Interviewer: The target is the CRISPR-associated endonuclease Cas2 from Frankiaceae: MIVLVCYDIVSDHRREDVATLLSGYGPRVQLSVFECEVRSTDELRKLKAELRDRIDTLTDQIRIYPTTETTFSERHVIGARTVEERSDYWIVR

The starting antibody Fv, numbered sequentially along each chain, is: VH: DVQLQESGPSLVKPSQTLSLTCSVTGDSITRYMWSWIRKFPGNRLEYMGYVSFDGSTKYNPSLKSRISITRDTSKNQYYLDLNSVTTEDTATYYCANFAGQYWGQGTLVTVSA VL: DIVLTQSPATLSVTPGNSVSLSCRASQSVSTNLHWYQQKSHESPRLLIKFASTLESGIPSRFSGSGSGTDFTLSINSVETEDFGMYFCQQISPSGNTFGGGTKLEIK

Co-folded model of the target and the binder:
Amino acid sequence: MIVLVCYDIVSDHRREDVATLLSGYGPRVQLSVFECEVRSTDELRKLKAELRDRIDTLTDQIRIYPTTETTFSERHVIGARTVEERSDYWIVR
Amino acid sequence: DVQLQESGPSLVKPSQTLSLTCSVTGDSITRYMWSWIRKFPGNRLEYMGYVSFDGSTKYNPSLKSRISITRDTSKNQYYLDLNSVTTEDTATYYCANFAGQYWGQGTLVTVSA
Amino acid sequence: DIVLTQSPATLSVTPGNSVSLSCRASQSVSTNLHWYQQKSHESPRLLIKFASTLESGIPSRFSGSGSGTDFTLSINSVETEDFGMYFCQQISPSGNTFGGGTKLEIK
Repeated sequence: MIVLVCYDIVSDHRREDVATLLSGYGPRVQLSVFECEVRSTDELRKLKAELRDRIDTLTDQIRIYPTTETTFSERHVIGARTVEERSDYWIVR
Repeated sequence: DVQLQESGPSLVKPSQTLSLTCSVTGDSITRYMWSWIRKFPGNRLEYMGYVSFDGSTKYNPSLKSRISITRDTSKNQYYLDLNSVTTEDTATYYCANFAGQYWGQGTLVTVSA
Repeated sequence: DIVLTQSPATLSVTPGNSVSLSCRASQSVSTNLHWYQQKSHESPRLLIKFASTLESGIPSRFSGSGSGTDFTLSINSVETEDFGMYFCQQISPSGNTFGGGTKLEIK
């Protein structure tokens, strides 16, 4: 399944940790939004536990939206700019 | 289940473009992200790049000016083009999904005059 | 680029004994570290995903551990079909890379 993960994290360090973790599941499509390939409910449960361990639950929030193949295929993208263009420039160092 | 098969030439001349096809059966290619990986003589693996859910790509910086990964969702195929090859591009080329769950059998491509 | 250093380069083991293979990353990759087996004339086979999760269909004698920079693949009671090459792979914002491999030989 493809899972949309969105976050709002106060600490730069914790935000970078979460982004690093999520990059193993799929692309960053916006600054705080990842489209993740998650292959099972067990894998989703593990991802949720890993995310919980990396945030401060008093100040941070993560929203996780599992999609069906139908709902994901019906997504619309408005605008041409992507985070990958900026991330590739920044990461190439 | 999901199965991958590489196809293309086994011999390419220096300075030409190496072009490979990965044919996917058992599921739609739009449900996965897709990679090309190669194995050099001496058992060294190199990740070449991938194509994402929306057709956007990320490439190994060492290949960035020479590599193109594309897909055709109507044929359920994705492709590798590697420009301006040299003998150092001689390797076994694999298609695989991003998660590494499904791999093709690999195809040896020799770059030789 | 993140360099993955696998050690030892070659490991000889008597069947029935247990072994551990090391993969060290030059910088943190969180838990985005995967282990593959590749036997002669075969494609890589995913064993362990995300440092510690066993892939479906892989024998339970395989296990993985670690986070950040230090990762271990363990094989409890090695069997003769286990010999071959073992590779680690990382996925991070800095790129996607493989280790140099460890050759597991039957002693």

Designer: All structures and binding effects here are computational predictions, not experimental measurements.

Interviewer: Claim: VH Phe53Trp with VL Ser52Trp and Pro93Val improves on the starting design. Agree or disagree?

Designer: Disagree; predicted binding is far worse, so the start remains the running best. Originally, VH Phe53 packs against the target's Ile2, Glu35, Glu37 and Phe72, VL Pro93 meets its Thr20 and Ser23, and VL Ser52 has no stable partner. The variant cannot be placed reliably, so its contacts cannot explain the loss.

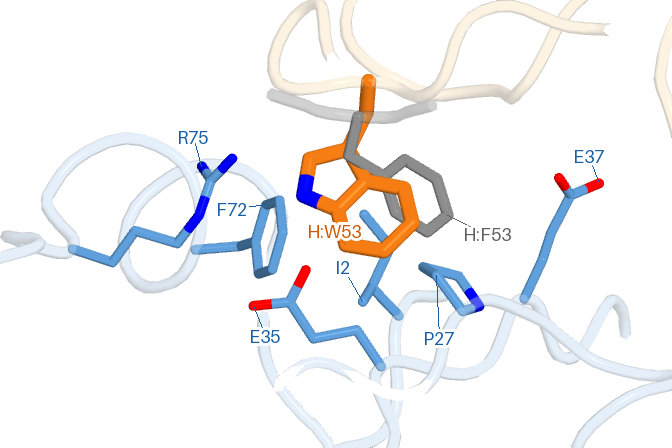
VH Phe53Trp, overlaid on the earlier pose near target Ile2, Glu35, Glu37 and Phe72, with the old side chain gray, the new orange and the target blue. Only one of the repeated predictions is pictured each time, with dashes for its possible hydrogen bonds; the description keeps to bonds found in a majority of the models.

Interviewer: Does VL Ser30Leu make the antibody bind better?

Designer: Yes, predicted binding goes up, and this becomes the running best. In CDR-L1, serine hydrogen-bonds to the target's Arg54. Leucine instead lies against Asp17, Thr20, Leu21 and Arg54. Covering this helical surface, including the carbon portions of its polar side chains, seems worth more than the hydrogen bond.

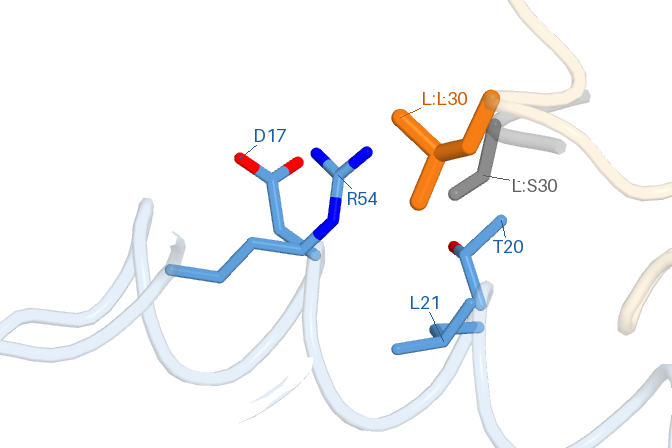
VL Ser30Leu beside target Asp17, Thr20, Leu21 and Arg54.

Interviewer: What is your best estimate for VH Arg31Lys, Met33Leu and Gln101Asn together?

Designer: They strengthen binding, by this estimate, and all carry forward. VH Lys31 preserves the salt bridge to target Glu69. VH Leu33 keeps methionine's contact with target Pro27, but loses Gly26 and a backbone hydrogen bond to Glu37. VH Asn101 still rests on target Arg39, without glutamine's hydrogen bond. Although VH Ser52 gains packing on Pro27, the contacts don't readily explain the improvement, and no single swap can take credit.

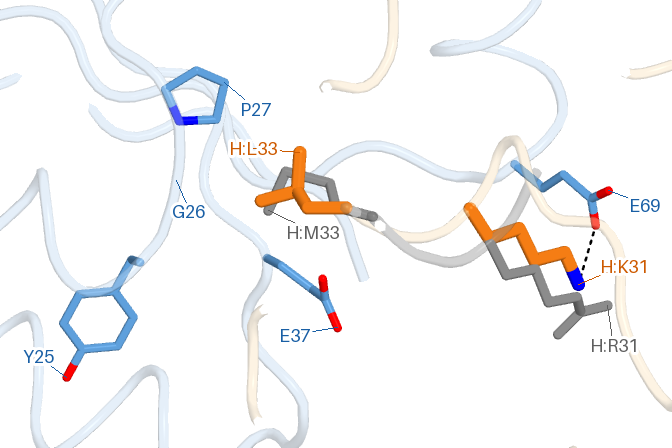
VH Met33Leu and Arg31Lys with target Gly26, Pro27, Glu37 and Glu69.

Interviewer: Would you label VH Tyr32Arg a gain, a loss or neutral?

Designer: A predicted gain, and the new running best. This CDR-H1 tyrosine only grazes the target's Glu37, whereas arginine packs against it and forms a salt bridge. Pairing that acidic strand residue with a long, positive side chain probably outweighs the packing lost between VH Ser52 and target Pro27.

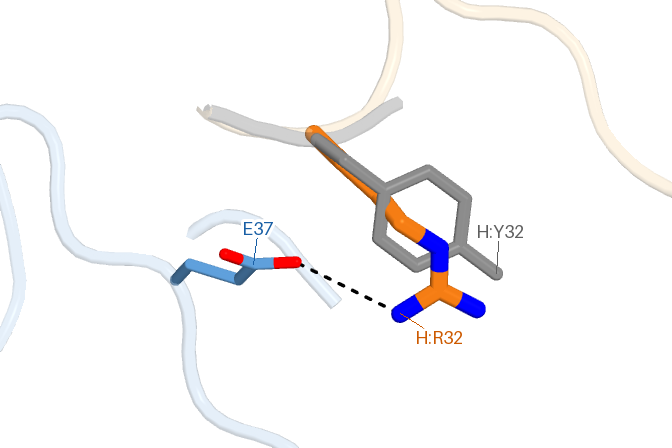
VH Tyr32Arg beside target Glu37.

Interviewer: Do VH Thr30Ser and Leu33Ile with VL Leu30Ser make the binder less effective?

Designer: Yes, less effective in the prediction, so we keep none. VH position 30 has no lasting contact either way. VH Ile33 exchanges packing on target Pro27 for a backbone hydrogen bond to Glu37. VL Ser30 replaces leucine's packing with hydrogen bonds to target Asp17 and Arg54. The lost packing may matter, but the swaps aren't separated here.

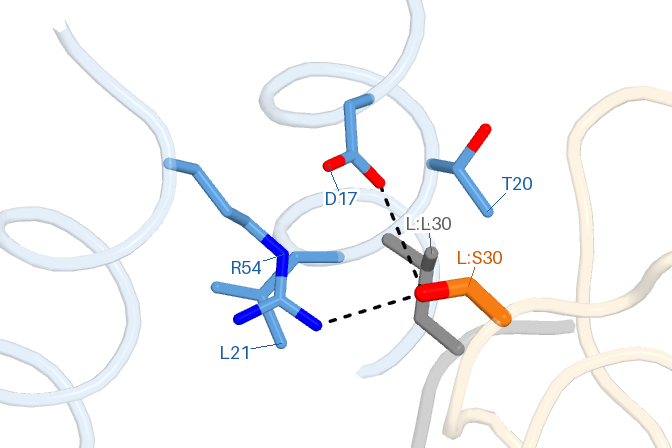
VL Leu30Ser among target Asp17, Thr20, Leu21 and Arg54.

Interviewer: Claim: VH Phe98Thr with VL Leu30Trp and Lys49Arg beats the running best. Do you agree?

Designer: No, it is predicted to bind far worse and is dropped. In CDR-H3, threonine loses phenylalanine's contacts with target Gly24 and Tyr25. VL Trp30 retains target Asp17, Thr20 and Arg54 but misses Leu21. In the framework, VL Arg49 keeps the salt bridge to target Glu43 while now pressing against the similarly charged Arg39. Any of these could contribute.

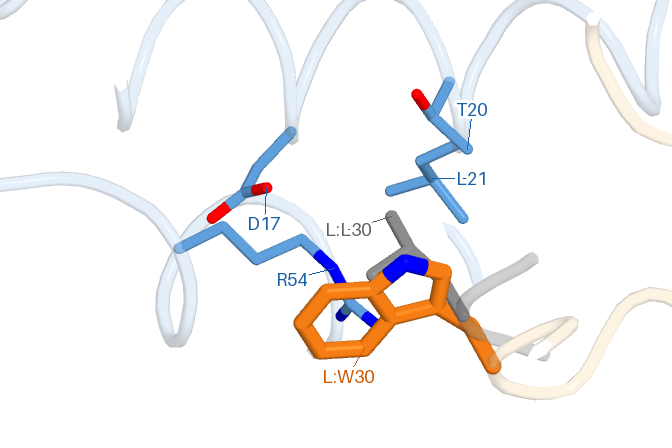
VL Leu30Trp with target Asp17, Thr20, Leu21 and Arg54.

Interviewer: Does VH Phe53Tyr with VL Thr31Ala and Ile91Val improve binding?

Designer: No, computed binding is worse, and the running best stands. VH Tyr53 keeps much of phenylalanine's packing but loses target Glu37 and a backbone hydrogen bond to Arg75. VL Ala31 lacks the hydroxyl that bonded to target Glu50, while VL Val91 still meets target Gly24. VH Phe98 also loses its contacts, so the cause is hard to locate.

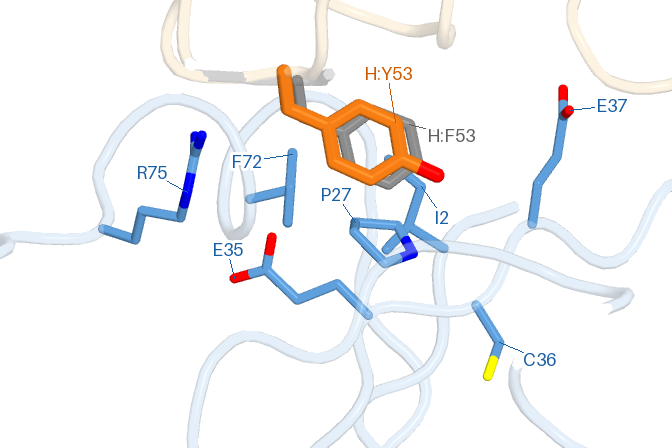
VH Phe53Tyr near target Ile2, Pro27, Glu35, Glu37, Phe72 and Arg75.

Interviewer: Would you estimate that VH Phe98Val alone strengthens, weakens or preserves binding?

Designer: Weakens, by this estimate, so phenylalanine stays. Its ring lies against the target's Gly24 and Tyr25, whereas valine makes no persistent contact. Valine is hydrophobic too, but like threonine it is probably too short to reach.

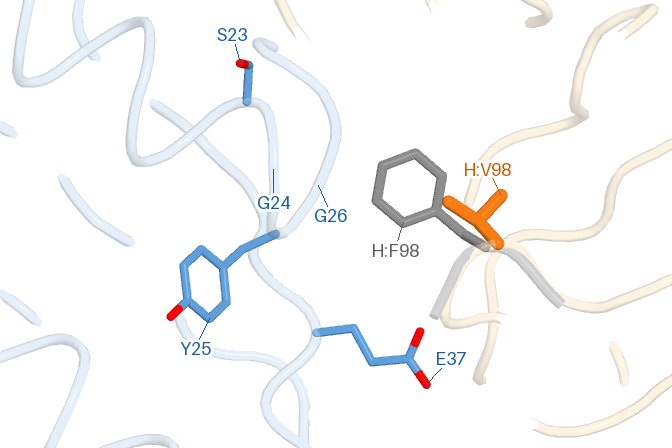
VH Phe98Val beside target Gly24 and Tyr25.

Interviewer: Is VH Phe53Met a gain, a loss or neutral?

Designer: A predicted loss, and we leave it out. At this CDR-H2 position, methionine retains the target's hydrophobic Ile2 and Phe72. It gives up Pro27, Glu35, Glu37 and the backbone hydrogen bond to Arg75. A flexible chain apparently covers this site less well than the flat phenyl ring.

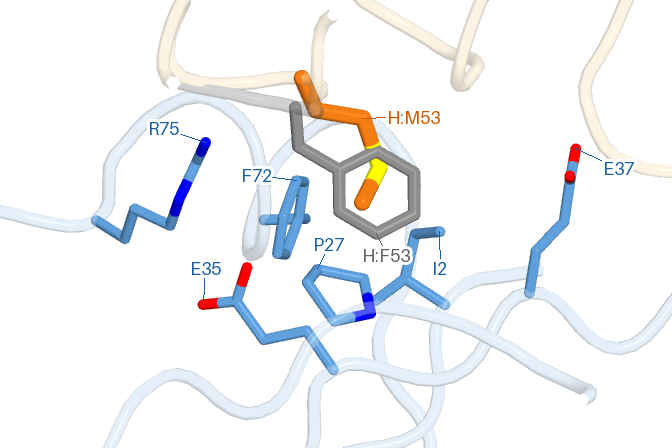
VH Phe53Met with target Ile2, Pro27, Glu35, Glu37, Phe72 and Arg75.

Interviewer: Does VL Leu30Ser on its own make the binder less effective?

Designer: Yes, it is predicted to be less effective, so leucine stays. Serine hydrogen-bonds to target Asp17 and Arg54 but gives up the packing, and VL Thr31 switches from target Glu50 to Arg54. New hydrogen bonds from VH Leu33 and Asn101 apparently don't compensate. This swap may therefore account for the earlier loss in the variant containing it.

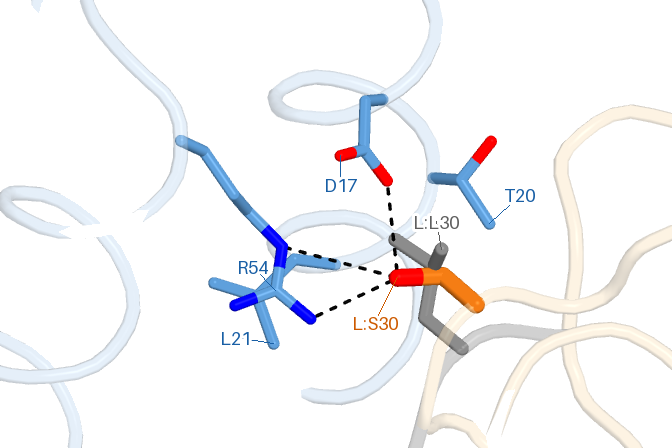
VL Leu30Ser alone, near target Asp17, Thr20, Leu21 and Arg54.

Interviewer: Claim: VH Ser56Trp and Asn101Gln with VL Leu30Gln give a better binder. Agree or disagree?

Designer: Disagree; modelled binding is worse, and none is kept. VH Trp56 reaches target Thr82, where serine had no steady partner, and VH Gln101 stays on target Arg39. VL Gln30 hydrogen-bonds to target Arg54 and the Asp17 backbone, but of leucine's packing retains only Thr20. Polarity there may again be costly, though VH Arg32 also loses packing on target Glu37.

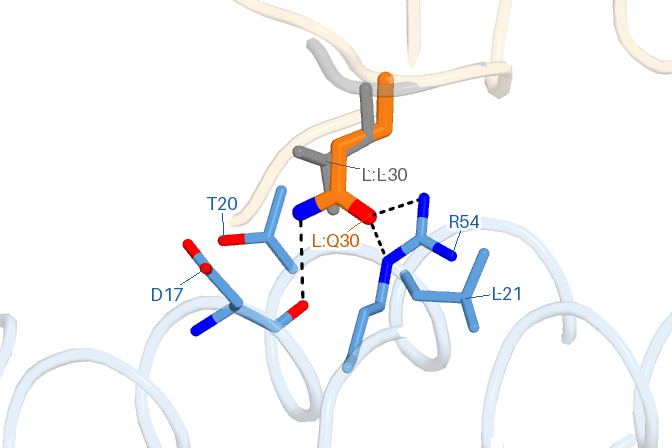
VL Leu30Gln beside target Asp17, Thr20, Leu21 and Arg54.

Interviewer: Does VL Leu30Ile raise binding?

Designer: No, predicted binding stays about the same, and the running best is unchanged. Isoleucine keeps target Asp17 and Thr20 but lets go of Leu21 and Arg54, while VL Asn32 picks up packing on Leu21. A medium-sized aliphatic side chain seems to matter more than its exact branching.

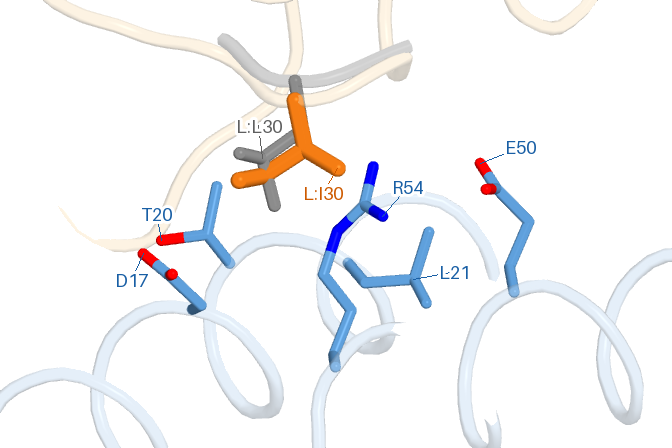
VL Leu30Ile with target Asp17, Thr20, Leu21, Glu50 and Arg54.

Interviewer: How do you estimate VH Ser52Gln and Lys58Arg with VL Asn32Asp affect binding?

Designer: They weaken it greatly, by this estimate, and are discarded. Beforehand, VH Ser52 and Lys58 only brush target Pro27 and Glu84, respectively, while VL Asn32 hydrogen-bonds to the backbone of target Thr20 and Leu21. Aspartate lacks asparagine's amide donor, which could matter. But the variant has no dependable pose, so that remains conjecture.

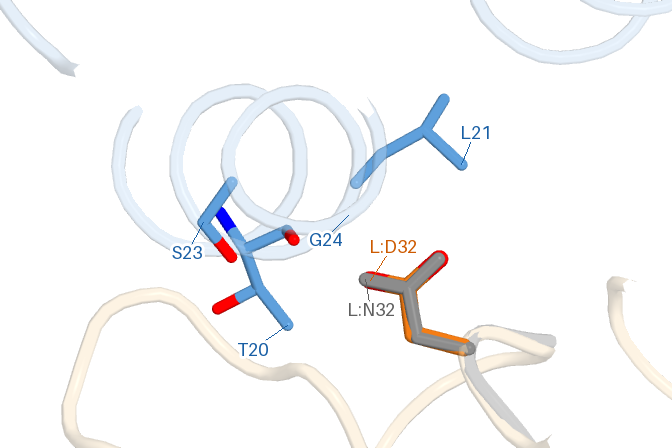
VL Asn32Asp, overlaid on the earlier pose near target Thr20, Leu21, Ser23 and Gly24.

Interviewer: How would you label VH Ser56Asn?

Designer: Neutral in the prediction, so serine stays. It has no steady contact, and asparagine only skims target Thr82. Nearby, VH Asp54 gains a salt bridge to target Arg75 but also approaches the negative Glu35, effects that may offset each other.

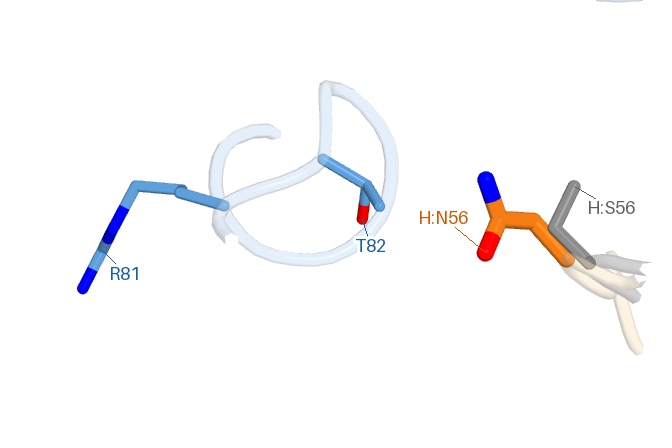
VH Ser56Asn near target Arg81 and Thr82.

Interviewer: Does VL Ile91Ser make the binder less effective?

Designer: Yes, predicted binding falls, so isoleucine stays. From CDR-L3 it packs against target Gly24, whereas serine makes only glancing contact with Thr20, Ser23 and Gly24. Glycine has no side chain, so the binder probably has to supply the bulk there.

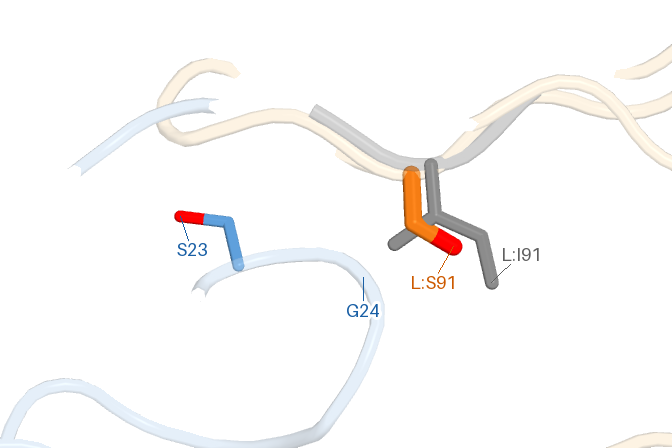
VL Ile91Ser beside target Ser23 and Gly24.

Interviewer: Which design is best overall?

Designer: The one carrying VH Arg31Lys, Tyr32Arg, Met33Leu and Gln101Asn with VL Ser30Leu. It has a confidently modelled interface and is predicted to bind far better than the start.

Its sequence is: VH: DVQLQESGPSLVKPSQTLSLTCSVTGDSITKRLWSWIRKFPGNRLEYMGYVSFDGSTKYNPSLKSRISITRDTSKNQYYLDLNSVTTEDTATYYCANFAGNYWGQGTLVTVSA VL: DIVLTQSPATLSVTPGNSVSLSCRASQSVLTNLHWYQQKSHESPRLLIKFASTLESGIPSRFSGSGSGTDFTLSINSVETEDFGMYFCQQISPSGNTFGGGTKLEIK

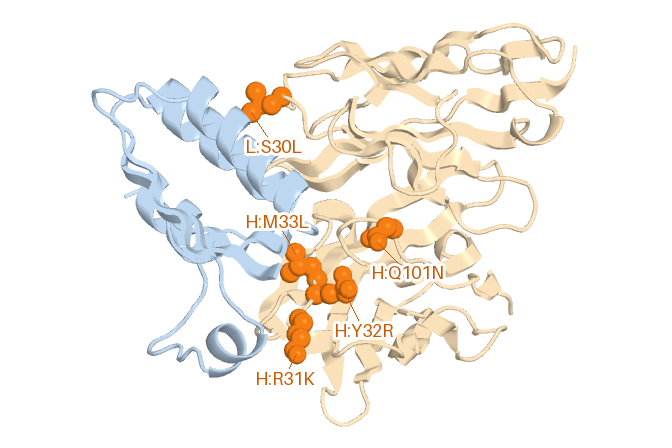
The final complex, with the target pale blue, the binder pale orange and side chains that differ from the start as orange spheres.

Interviewer: What does this target want from a binder?

Designer: The predictions favor close nonpolar packing supported by matched charges. They favor leucine or isoleucine at VL 30 against the target's Asp17 and Thr20, and phenylalanine at VH 53 over its Ile2, Pro27 and Phe72. Around target Gly24, they favor the bulk of VH Phe98 and VL Ile91. Arginine at VH 32 suits target Glu37.

The best model also pairs VH Lys31 with target Glu69, VL Lys49 with Glu43 and VL Glu55 with Arg39. VL Thr31 hydrogen-bonds to target Glu50, and VL Asn32 to the backbone of Thr20 and Leu21. None of these is tested by a lone swap.

The predictions argue against serine at VL 30 or 91, valine at VH 98 and methionine at VH 53. Trading those packed surfaces for smaller, more polar or more flexible side chains tends to lower predicted binding, even when new hydrogen bonds appear.